# Fitting an antibody to the helix and strand of ribosomal protein uS10

This site on bacterial small ribosomal subunit protein uS10 poses a mixed chemical problem. Greasy side chains between a helix and a strand need covering, yet beside them lie charges, amides and exposed backbone groups that need polar partners or water. The binder is an antibody Fv. All structures and binding changes here are a computer model's predictions, not experimental observations.

Target sequence: MATKPTTKKTTKKDEVQASKVRIVVRSFDYTIIDEAAKAIVETAERNGSMVSGPVPMPTKIKKFTVNRSFFVNKDARDQYEMRTHKRLIDIKEPTPKTIESLQNLHLPGGVEVEIKMI

Starting design: VH: QVQLVQSGAEVQKPGASVKVSCKASGYTLIIASYNWVRQATGQGLEWMGWMGVQNSLKGYAQKFQGRVTLTRNTSISTAYMELTSLRSEDTAVYYCATTLKTRDGSIFYLDYWGQGTLVTVSS VL: DIQLTQSPSSLSASVGDSVTITCRASQGDDDYLAWYQQRPGKVPEVLIYAASNLQSGVPSRFSGSGSGTDFTLTISSLQPEDVATYYCQKNLFFYVTFGQGTRLEIK

Structure prediction before any mutation:
Amino acid sequence: MATKPTTKKTTKKDEVQASKVRIVVRSFDYTIIDEAAKAIVETAERNGSMVSGPVPMPTKIKKFTVNRSFFVNKDARDQYEMRTHKRLIDIKEPTPKTIESLQNLHLPGGVEVEIKMI
Amino acid sequence: QVQLVQSGAEVQKPGASVKVSCKASGYTLIIASYNWVRQATGQGLEWMGWMGVQNSLKGYAQKFQGRVTLTRNTSISTAYMELTSLRSEDTAVYYCATTLKTRDGSIFYLDYWGQGTLVTVSS
Amino acid sequence: DIQLTQSPSSLSASVGDSVTITCRASQGDDDYLAWYQQRPGKVPEVLIYAASNLQSGVPSRFSGSGSGTDFTLTISSLQPEDVATYYCQKNLFFYVTFGQGTRLEIK
């Protein structure tokens, strides 16, 4: 026996497709972000949702130059980078159970996860 | 039982930012998420966004996307809402409210509300 | 996005009357709808969850019904303390939407 999907159209906006949810994952640590993305995808699939991704996005790099001493020359300067990694995961026809499961998901520290309607 | 206590009233100038805190006490382990809702005087309730407690999962209402940032500090059971680029129409009472883990379907319903924080934006 | 439209926007009724407030959603086919009461000067409180379930501690004169896009809140035998603004709320997953509110007064 199979459960059926909901097919009722109830909006005043005729022919609007069901919304997708986009999950945006950010972290300074690329190993943590891939672990988090995997956990999110597995959770959504386990709850019967169709998932696209994770899609890696361009890493944002911020660079800083700091002079180290009063004997500074160009070659003695320190340069630092801050890398922000980003992954996109799209969930088609998410269920209320999917959101509940994602809310309870254990994710590593240092990961920011934002849900958007698209 | 959960109690939510918010930071005090604020007066801000247009273009400034405000950060409202919401401290939870009592059986805080049952909290599933913090939600932020505002209400201008004599007006209805307007949902701003949501942040889960278990992880950093969050979402914003489209109207506030780009201006609102939700954060939390789990060690002191406190949630924060920051709203930037303030305008006079942002003058409102800002509520934090929680959903609970322990009630069937309760992750969608706002069971406990803070007392509200009046934010006034005027020149 | 879900839009919730409440009817009426305001009403005035006598103690003992039965009143009905409706909430129409622009989309949806589930019963994840709640009703809130906000008394003057107070914070909102949940009355009804999942369309028809009475929150603990709420008087039995409050009842809810409906599913999908059409929902109702009924207050039978109106009491003076029922003066408030009533809001419906529905979710599209994590997105919360409130109706515009219905102001109830006792005449």

Numbering is sequential along each chain. Antibody residues are marked VH or VL, and unmarked residues belong to the target. Initially, CDR-H2 lies along the target's V111–I115 strand, while CDR-L3 covers I99 and M117. Each mutant is built from, and compared with, the running best.

## VH A32S/K58R/I107D and VL F94L

VH A32 hydrogen-bonds to Q103 through backbone, VH K58 forms a salt bridge with E112, VH I107 touches E100, and VL F94 covers I99, I115 and K116.

The modelled interface deteriorates. The binder shifts, the salt bridge disappears, and VL L94 reaches only I99 and Q103. VH D107 loses contact, possibly repelled by E100.

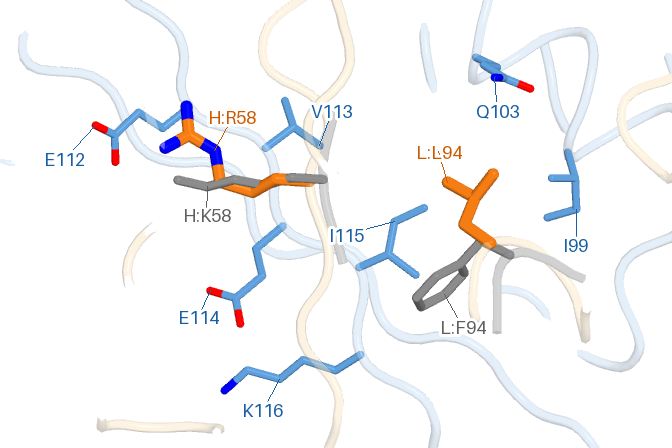
VH K58R and VL F94L near target I99, Q103 and E112–K116, with old side chains gray, new ones orange and target residues blue. Each close-up shows one of several predicted models, with close polar atoms joined by dashes; the text counts only contacts that most of the models share.

## VH K58R and VL L92E

VH K58 pairs with E112, and VL L92 rests on M117.

Predicted binding is reduced. Arginine keeps the salt bridge and VL E92 hydrogen-bonds to S19, but the pose moves, breaking hydrogen bonds to H106 and M117. A carboxylate may suit methionine poorly.

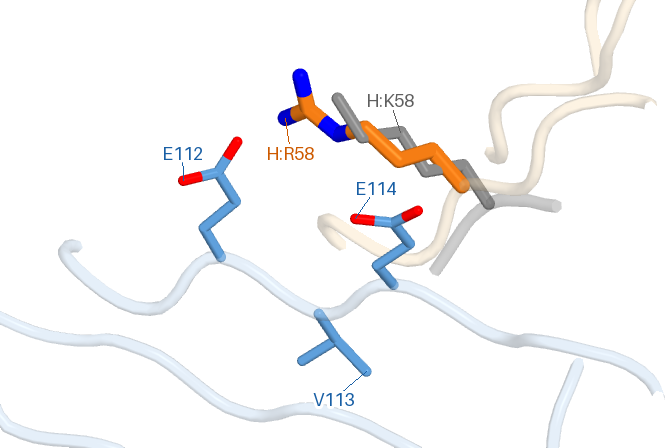
VH K58R beside target E112, V113 and E114.

## VH S33N/G105P and VL L92E

VH S33 grazes Q103, VH G105 has no steady partner, and VL L92 touches M117.

Again the modelled interface deteriorates. VH P105 reaches P96, but CDR-H2 loses contacts with Q103, H106 and L107, which may outweigh that gain.

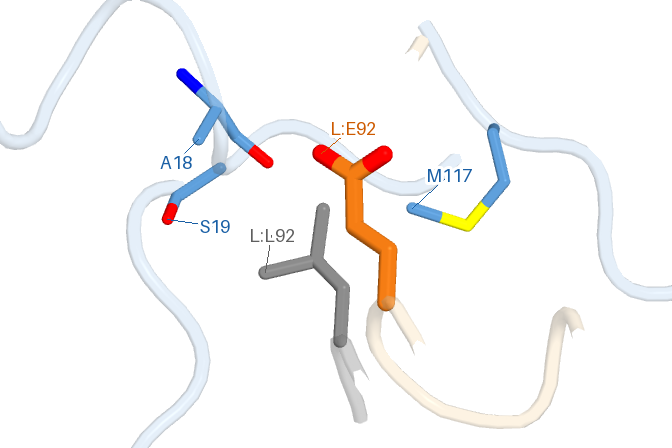
VL L92E with target A18, S19 and M117.

## VH K58R/G105P and VL F93N

Alongside the E112 partner VH K58 and the uncommitted VH G105, this mutant changes VL F93, which covers P94, I99 and M117.

Predicted binding is reduced. No reliable pose emerges, so contacts cannot explain the result.

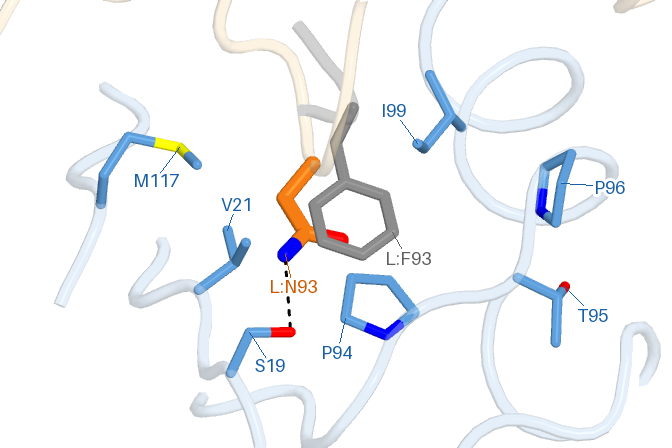
VL F93N among target S19, V21, P94–P96, I99 and M117.

## VH A32E/Q54K

VH A32 bonds to Q103, while VH Q54 lies against N104 and hydrogen-bonds to H106.

The modelled interface deteriorates sharply, and the binder cannot be placed confidently. Two new charges beside neutral polar groups may be costly, though neither is tested alone.

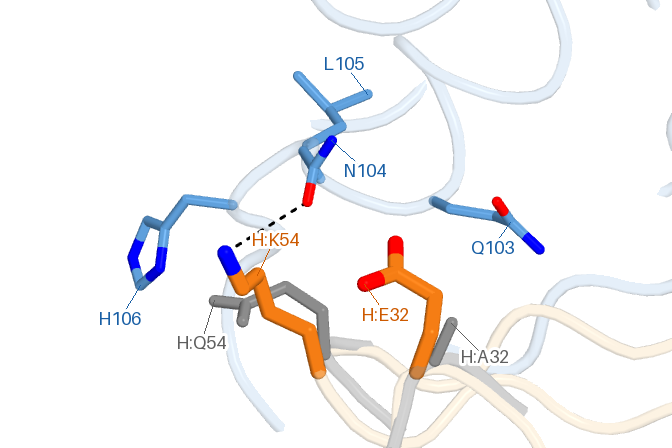
VH A32E/Q54K near target Q103–H106.

## VL F93N/Y95F

VL F93 covers P94, I99 and M117, and VL Y95 touches M117 and hydrogen-bonds to its backbone.

The modelled interface improves, making this the running best. VL N93 hydrogen-bonds to S19 and meets V21 and P94, while VL F95 spreads across I115, K116 and M117. Losing the hydroxyl may let the ring settle along the strand, although the two replacements share the credit.

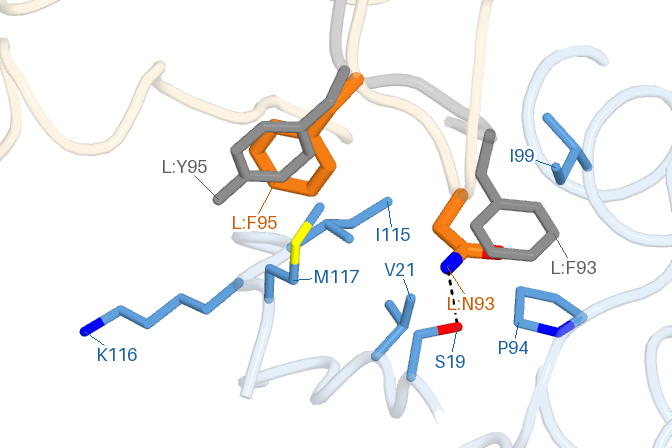
VL F93N/Y95F with target S19, V21, P94, I99 and I115–M117.

## VH S56D and VL F95R

VH S56 hydrogen-bonds to the V111 backbone beside E112, and VL F95 covers I115–M117.

Predicted binding is greatly reduced, with no dependable pose. Aspartate would sit near acidic E112 and arginine near basic K116, so repulsion is plausible at both.

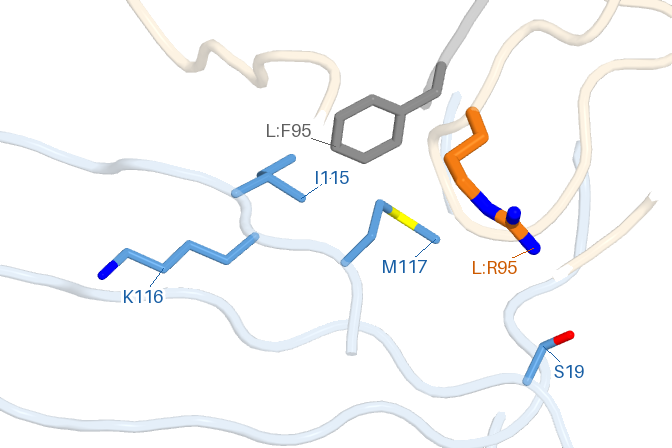
VL F95R near target S19 and I115–M117.

## VH Q54K/G105P and VL F94N

In the running best, VH Q54 bonds to the N104 backbone, the VH G105 backbone bonds to E100, and VL F94 contacts V21, I99, L102, Q103 and I115.

Predicted binding is improved, and all three replacements carry forward. In a shifted pose, VH P105 lies against P96, K97 and E100, VL N94 touches I99 and hydrogen-bonds to Q103, and VH K54 rests on N104. Proline may stiffen CDR-H3 against the helix, but its earlier appearances suggest that any benefit depends on context.

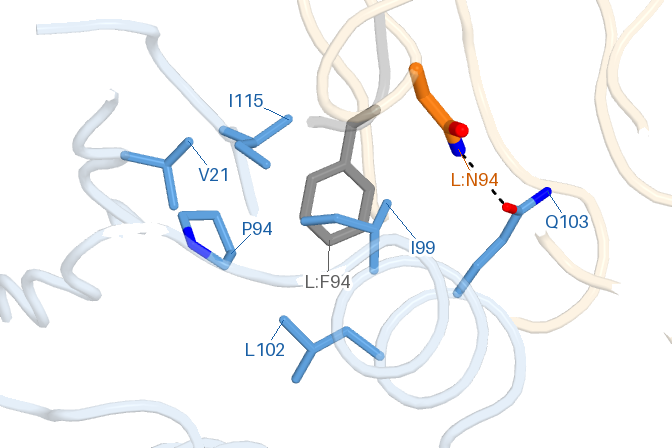
VL F94N with target V21, P94, I99, L102, Q103 and I115.

## VH L57I and VL D31Y/N93G

VH L57 nestles among L102, Q103, V113 and I115. VL D31 has no regular partner, and VL N93 touches V21, I99 and M117.

The modelled interface deteriorates markedly. VH I57 keeps similar contacts and VL Y31 finds P96, but VL G93 hardly reaches I99, which VL N94 also releases. Glycine probably leaves a gap and loosens CDR-L3.

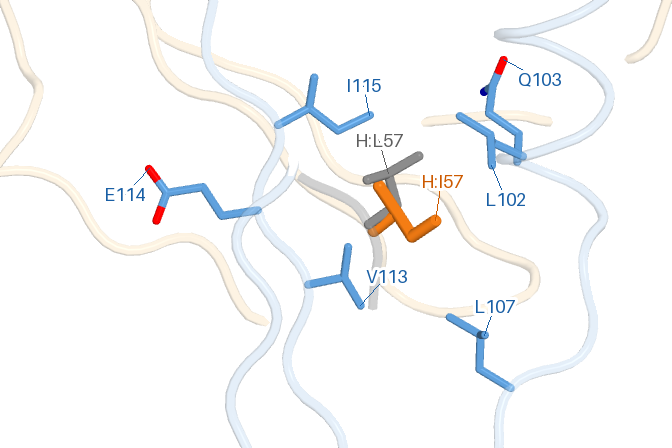
VH L57I among target L102, Q103, L107 and V113–I115.

## VH K54N and VL Q27F/N94L

VH K54 touches N104, VL Q27 touches V16, and VL N94 hydrogen-bonds to Q103.

Predicted binding is reduced. VH N54 only brushes the helix, VL F27 meets Q17, and VH P105 slips off K97 and E100. VL L94 still touches I99 and Q103, but its inability to form a side-chain hydrogen bond may contribute.

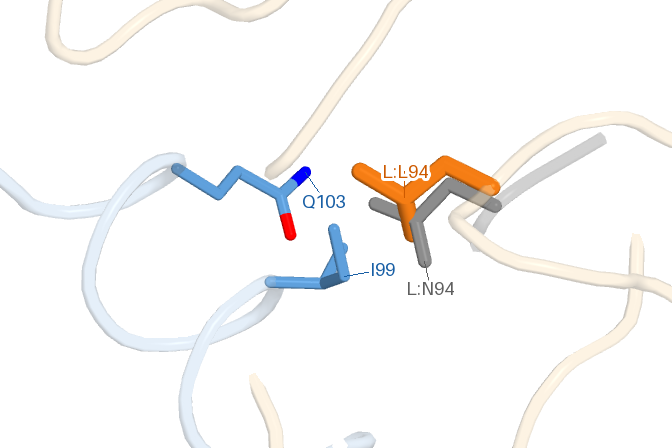
VL N94L against target I99 and Q103.

## VH L57K/T102D and VL D29N

VH L57 sits between helix and strand, VH T102 skims E100, and VL D29 makes no steady contact.

The modelled interface deteriorates severely, leaving no trustworthy pose. Burying lysine among hydrophobic side chains is a likely cause, and aspartate near E100 could add to it.

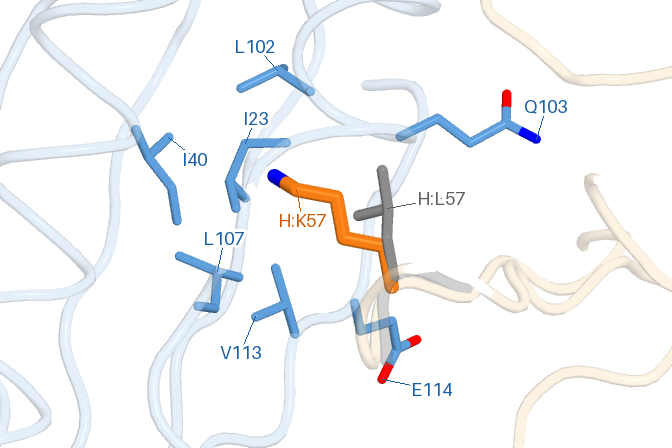
VH L57K, laid onto the earlier pose, among target I23, I40, L102, Q103, L107, V113 and E114.

## VH K54Q/K58R and VL D29T/L92I

VH K54 touches N104, and VH K58 pairs with E112 while its backbone bonds to V113 and I115. VL D29 is free, and VL L92 meets M117.

Predicted binding is essentially unchanged, so the running best stays. VH Q54 and VL I92 keep their predecessors' contacts. VH R58 retains the backbone bonds without the salt bridge, suggesting that this charge pair is dispensable.

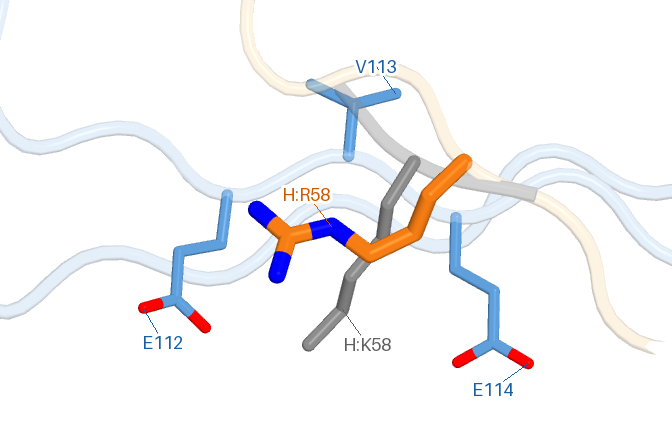
VH K58R alongside target E112–E114.

## VH K54Q/S56T/K58R and VL D29T

Three replacements recur from the previous mutant. The fourth changes VH S56, which hydrogen-bonds to the V111 and V113 backbone.

The modelled interface improves, and this becomes the running best. VH T56 keeps those bonds, VH Q54 hydrogen-bonds to H106, VH R58 holds the strand through backbone, and VL T29 stays free. Threonine may steady the loop, but the previous mutant also differs at VL 92, so its effect is not isolated.

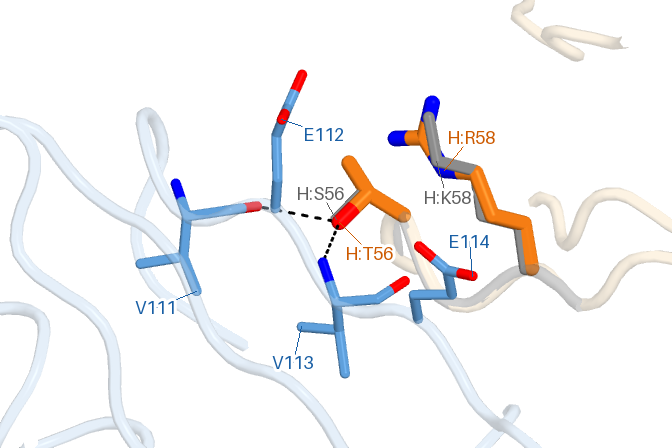
VH S56T/K58R along target V111–E114.

## VH W50N/Q54W/T56W

VH W50 covers Q103 and I115, VH Q54 bonds to H106, and VH T56 bonds to the strand.

Predicted binding is much reduced. VH W54 touches H106 and forms a backbone bond with L107, but VH N50 loses contact and VH W56 loses the strand bonds. Tryptophan seems too bulky for a spot that serine and threonine both fit.

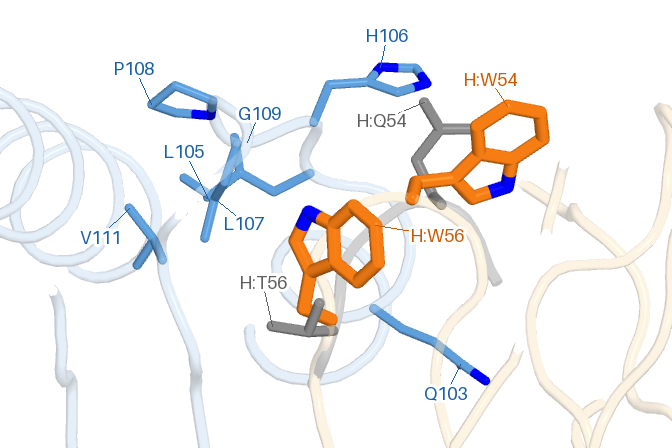
VH Q54W/T56W near target Q103, L105–G109 and V111.

## VH S33R/G59N and VL G28I/F95Y

VH S33, VH G59 and VL G28 lightly touch Q103, I115 and V16, respectively. VL F95 covers I115–M117.

The modelled interface deteriorates steeply, and no pose is convincing. Larger side chains at the glycines may crowd or strain the loops, but the cause remains unresolved.

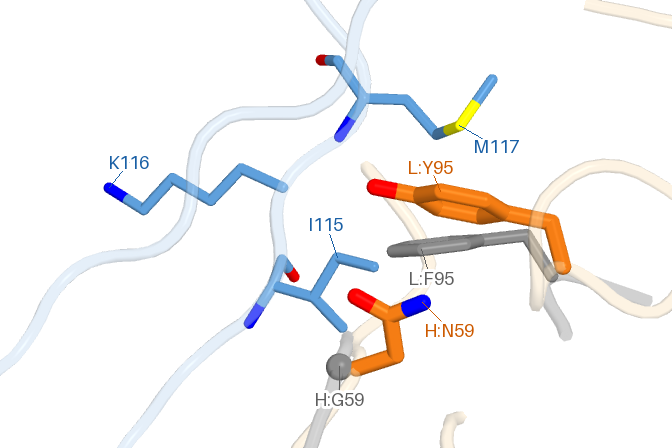
VL F95Y and VH G59N, laid onto the earlier pose, near target I115–M117.

## VH S33R/P105G

VH S33 grazes Q103, and VH P105 lies against P96, K97 and E100.

Predicted binding is reduced. VH R33 hydrogen-bonds to Q103, but VL N94 loses its own bond there, and VH G105 leaves the helix. Arginine may simply displace an existing partner while glycine gives up packing.

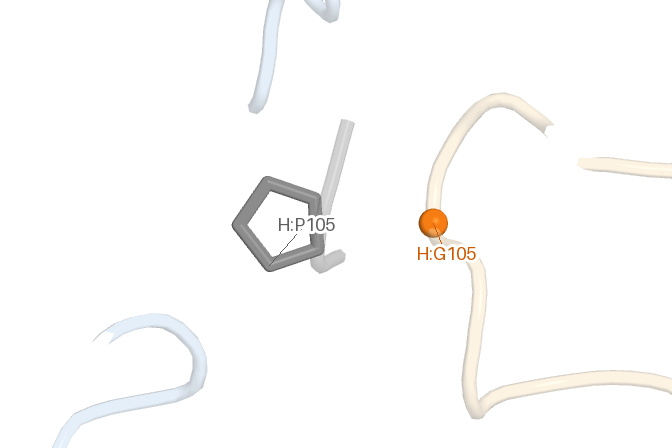
VH P105G, with the old binder laid onto the new pose and no target residue near enough to draw.

## VH N55D/G59A and VL G28K/L92Y

VH N55 hydrogen-bonds to the backbone of L102, Q103 and L105. VH G59 skims I115, VL G28 skims V16, and VL L92 touches M117.

The modelled interface deteriorates greatly, with no credible pose. Aspartate cannot donate hydrogen bonds to backbone carbonyls as asparagine can, a plausible cause among four simultaneous changes.

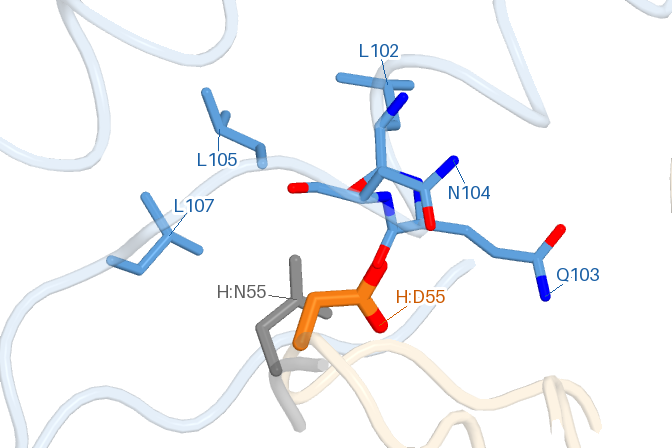
VH N55D, laid onto the earlier pose, beside target L102–L105 and L107.

## The best design and what uS10 wants

The best design carries VH S56T/K58R/G105P and VL D29T/F93N/F94N/Y95F. Its interface is confidently modelled, and predicted binding is greatly improved over the start.

Final design: VH: QVQLVQSGAEVQKPGASVKVSCKASGYTLIIASYNWVRQATGQGLEWMGWMGVQNTLRGYAQKFQGRVTLTRNTSISTAYMELTSLRSEDTAVYYCATTLKTRDPSIFYLDYWGQGTLVTVSS VL: DIQLTQSPSSLSASVGDSVTITCRASQGTDDYLAWYQQRPGKVPEVLIYAASNLQSGVPSRFSGSGSGTDFTLTISSLQPEDVATYYCQKNLNNFVTFGQGTRLEIK

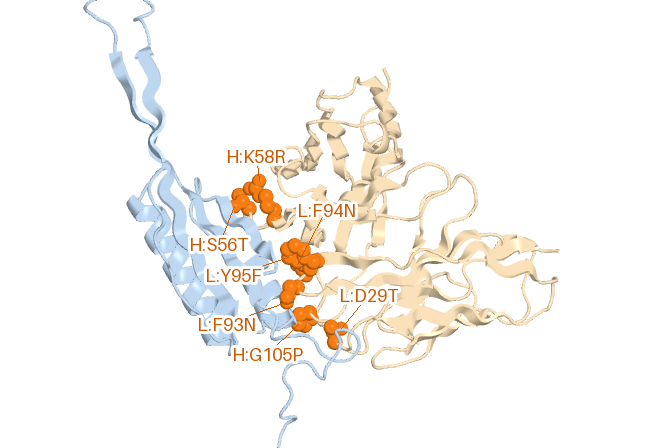
The final complex, with target pale blue, binder pale orange and side chains that differ from the start as orange spheres.

The predictions favor a CDR-H2 that satisfies the target's backbone: an amide donor at VH 55, a small hydroxyl side chain at VH 56, and main-chain pairing at VH 58. VH W50 and L57 supply hydrophobic cover around I115, while VH Q54 reaches H106.

Along the helix, they favor proline at VH 105 and compact amides at VL 93 and 94, in combination with phenylalanine at VL 95 over I115–M117 and an aliphatic residue at VL 92.

They disfavor designs that bury charge at VH 57, put acids at VH 55 or 56, add bulk at VH 56, or strip the side chain from VL 93. Because every mutant combines replacements, these preferences remain inferences.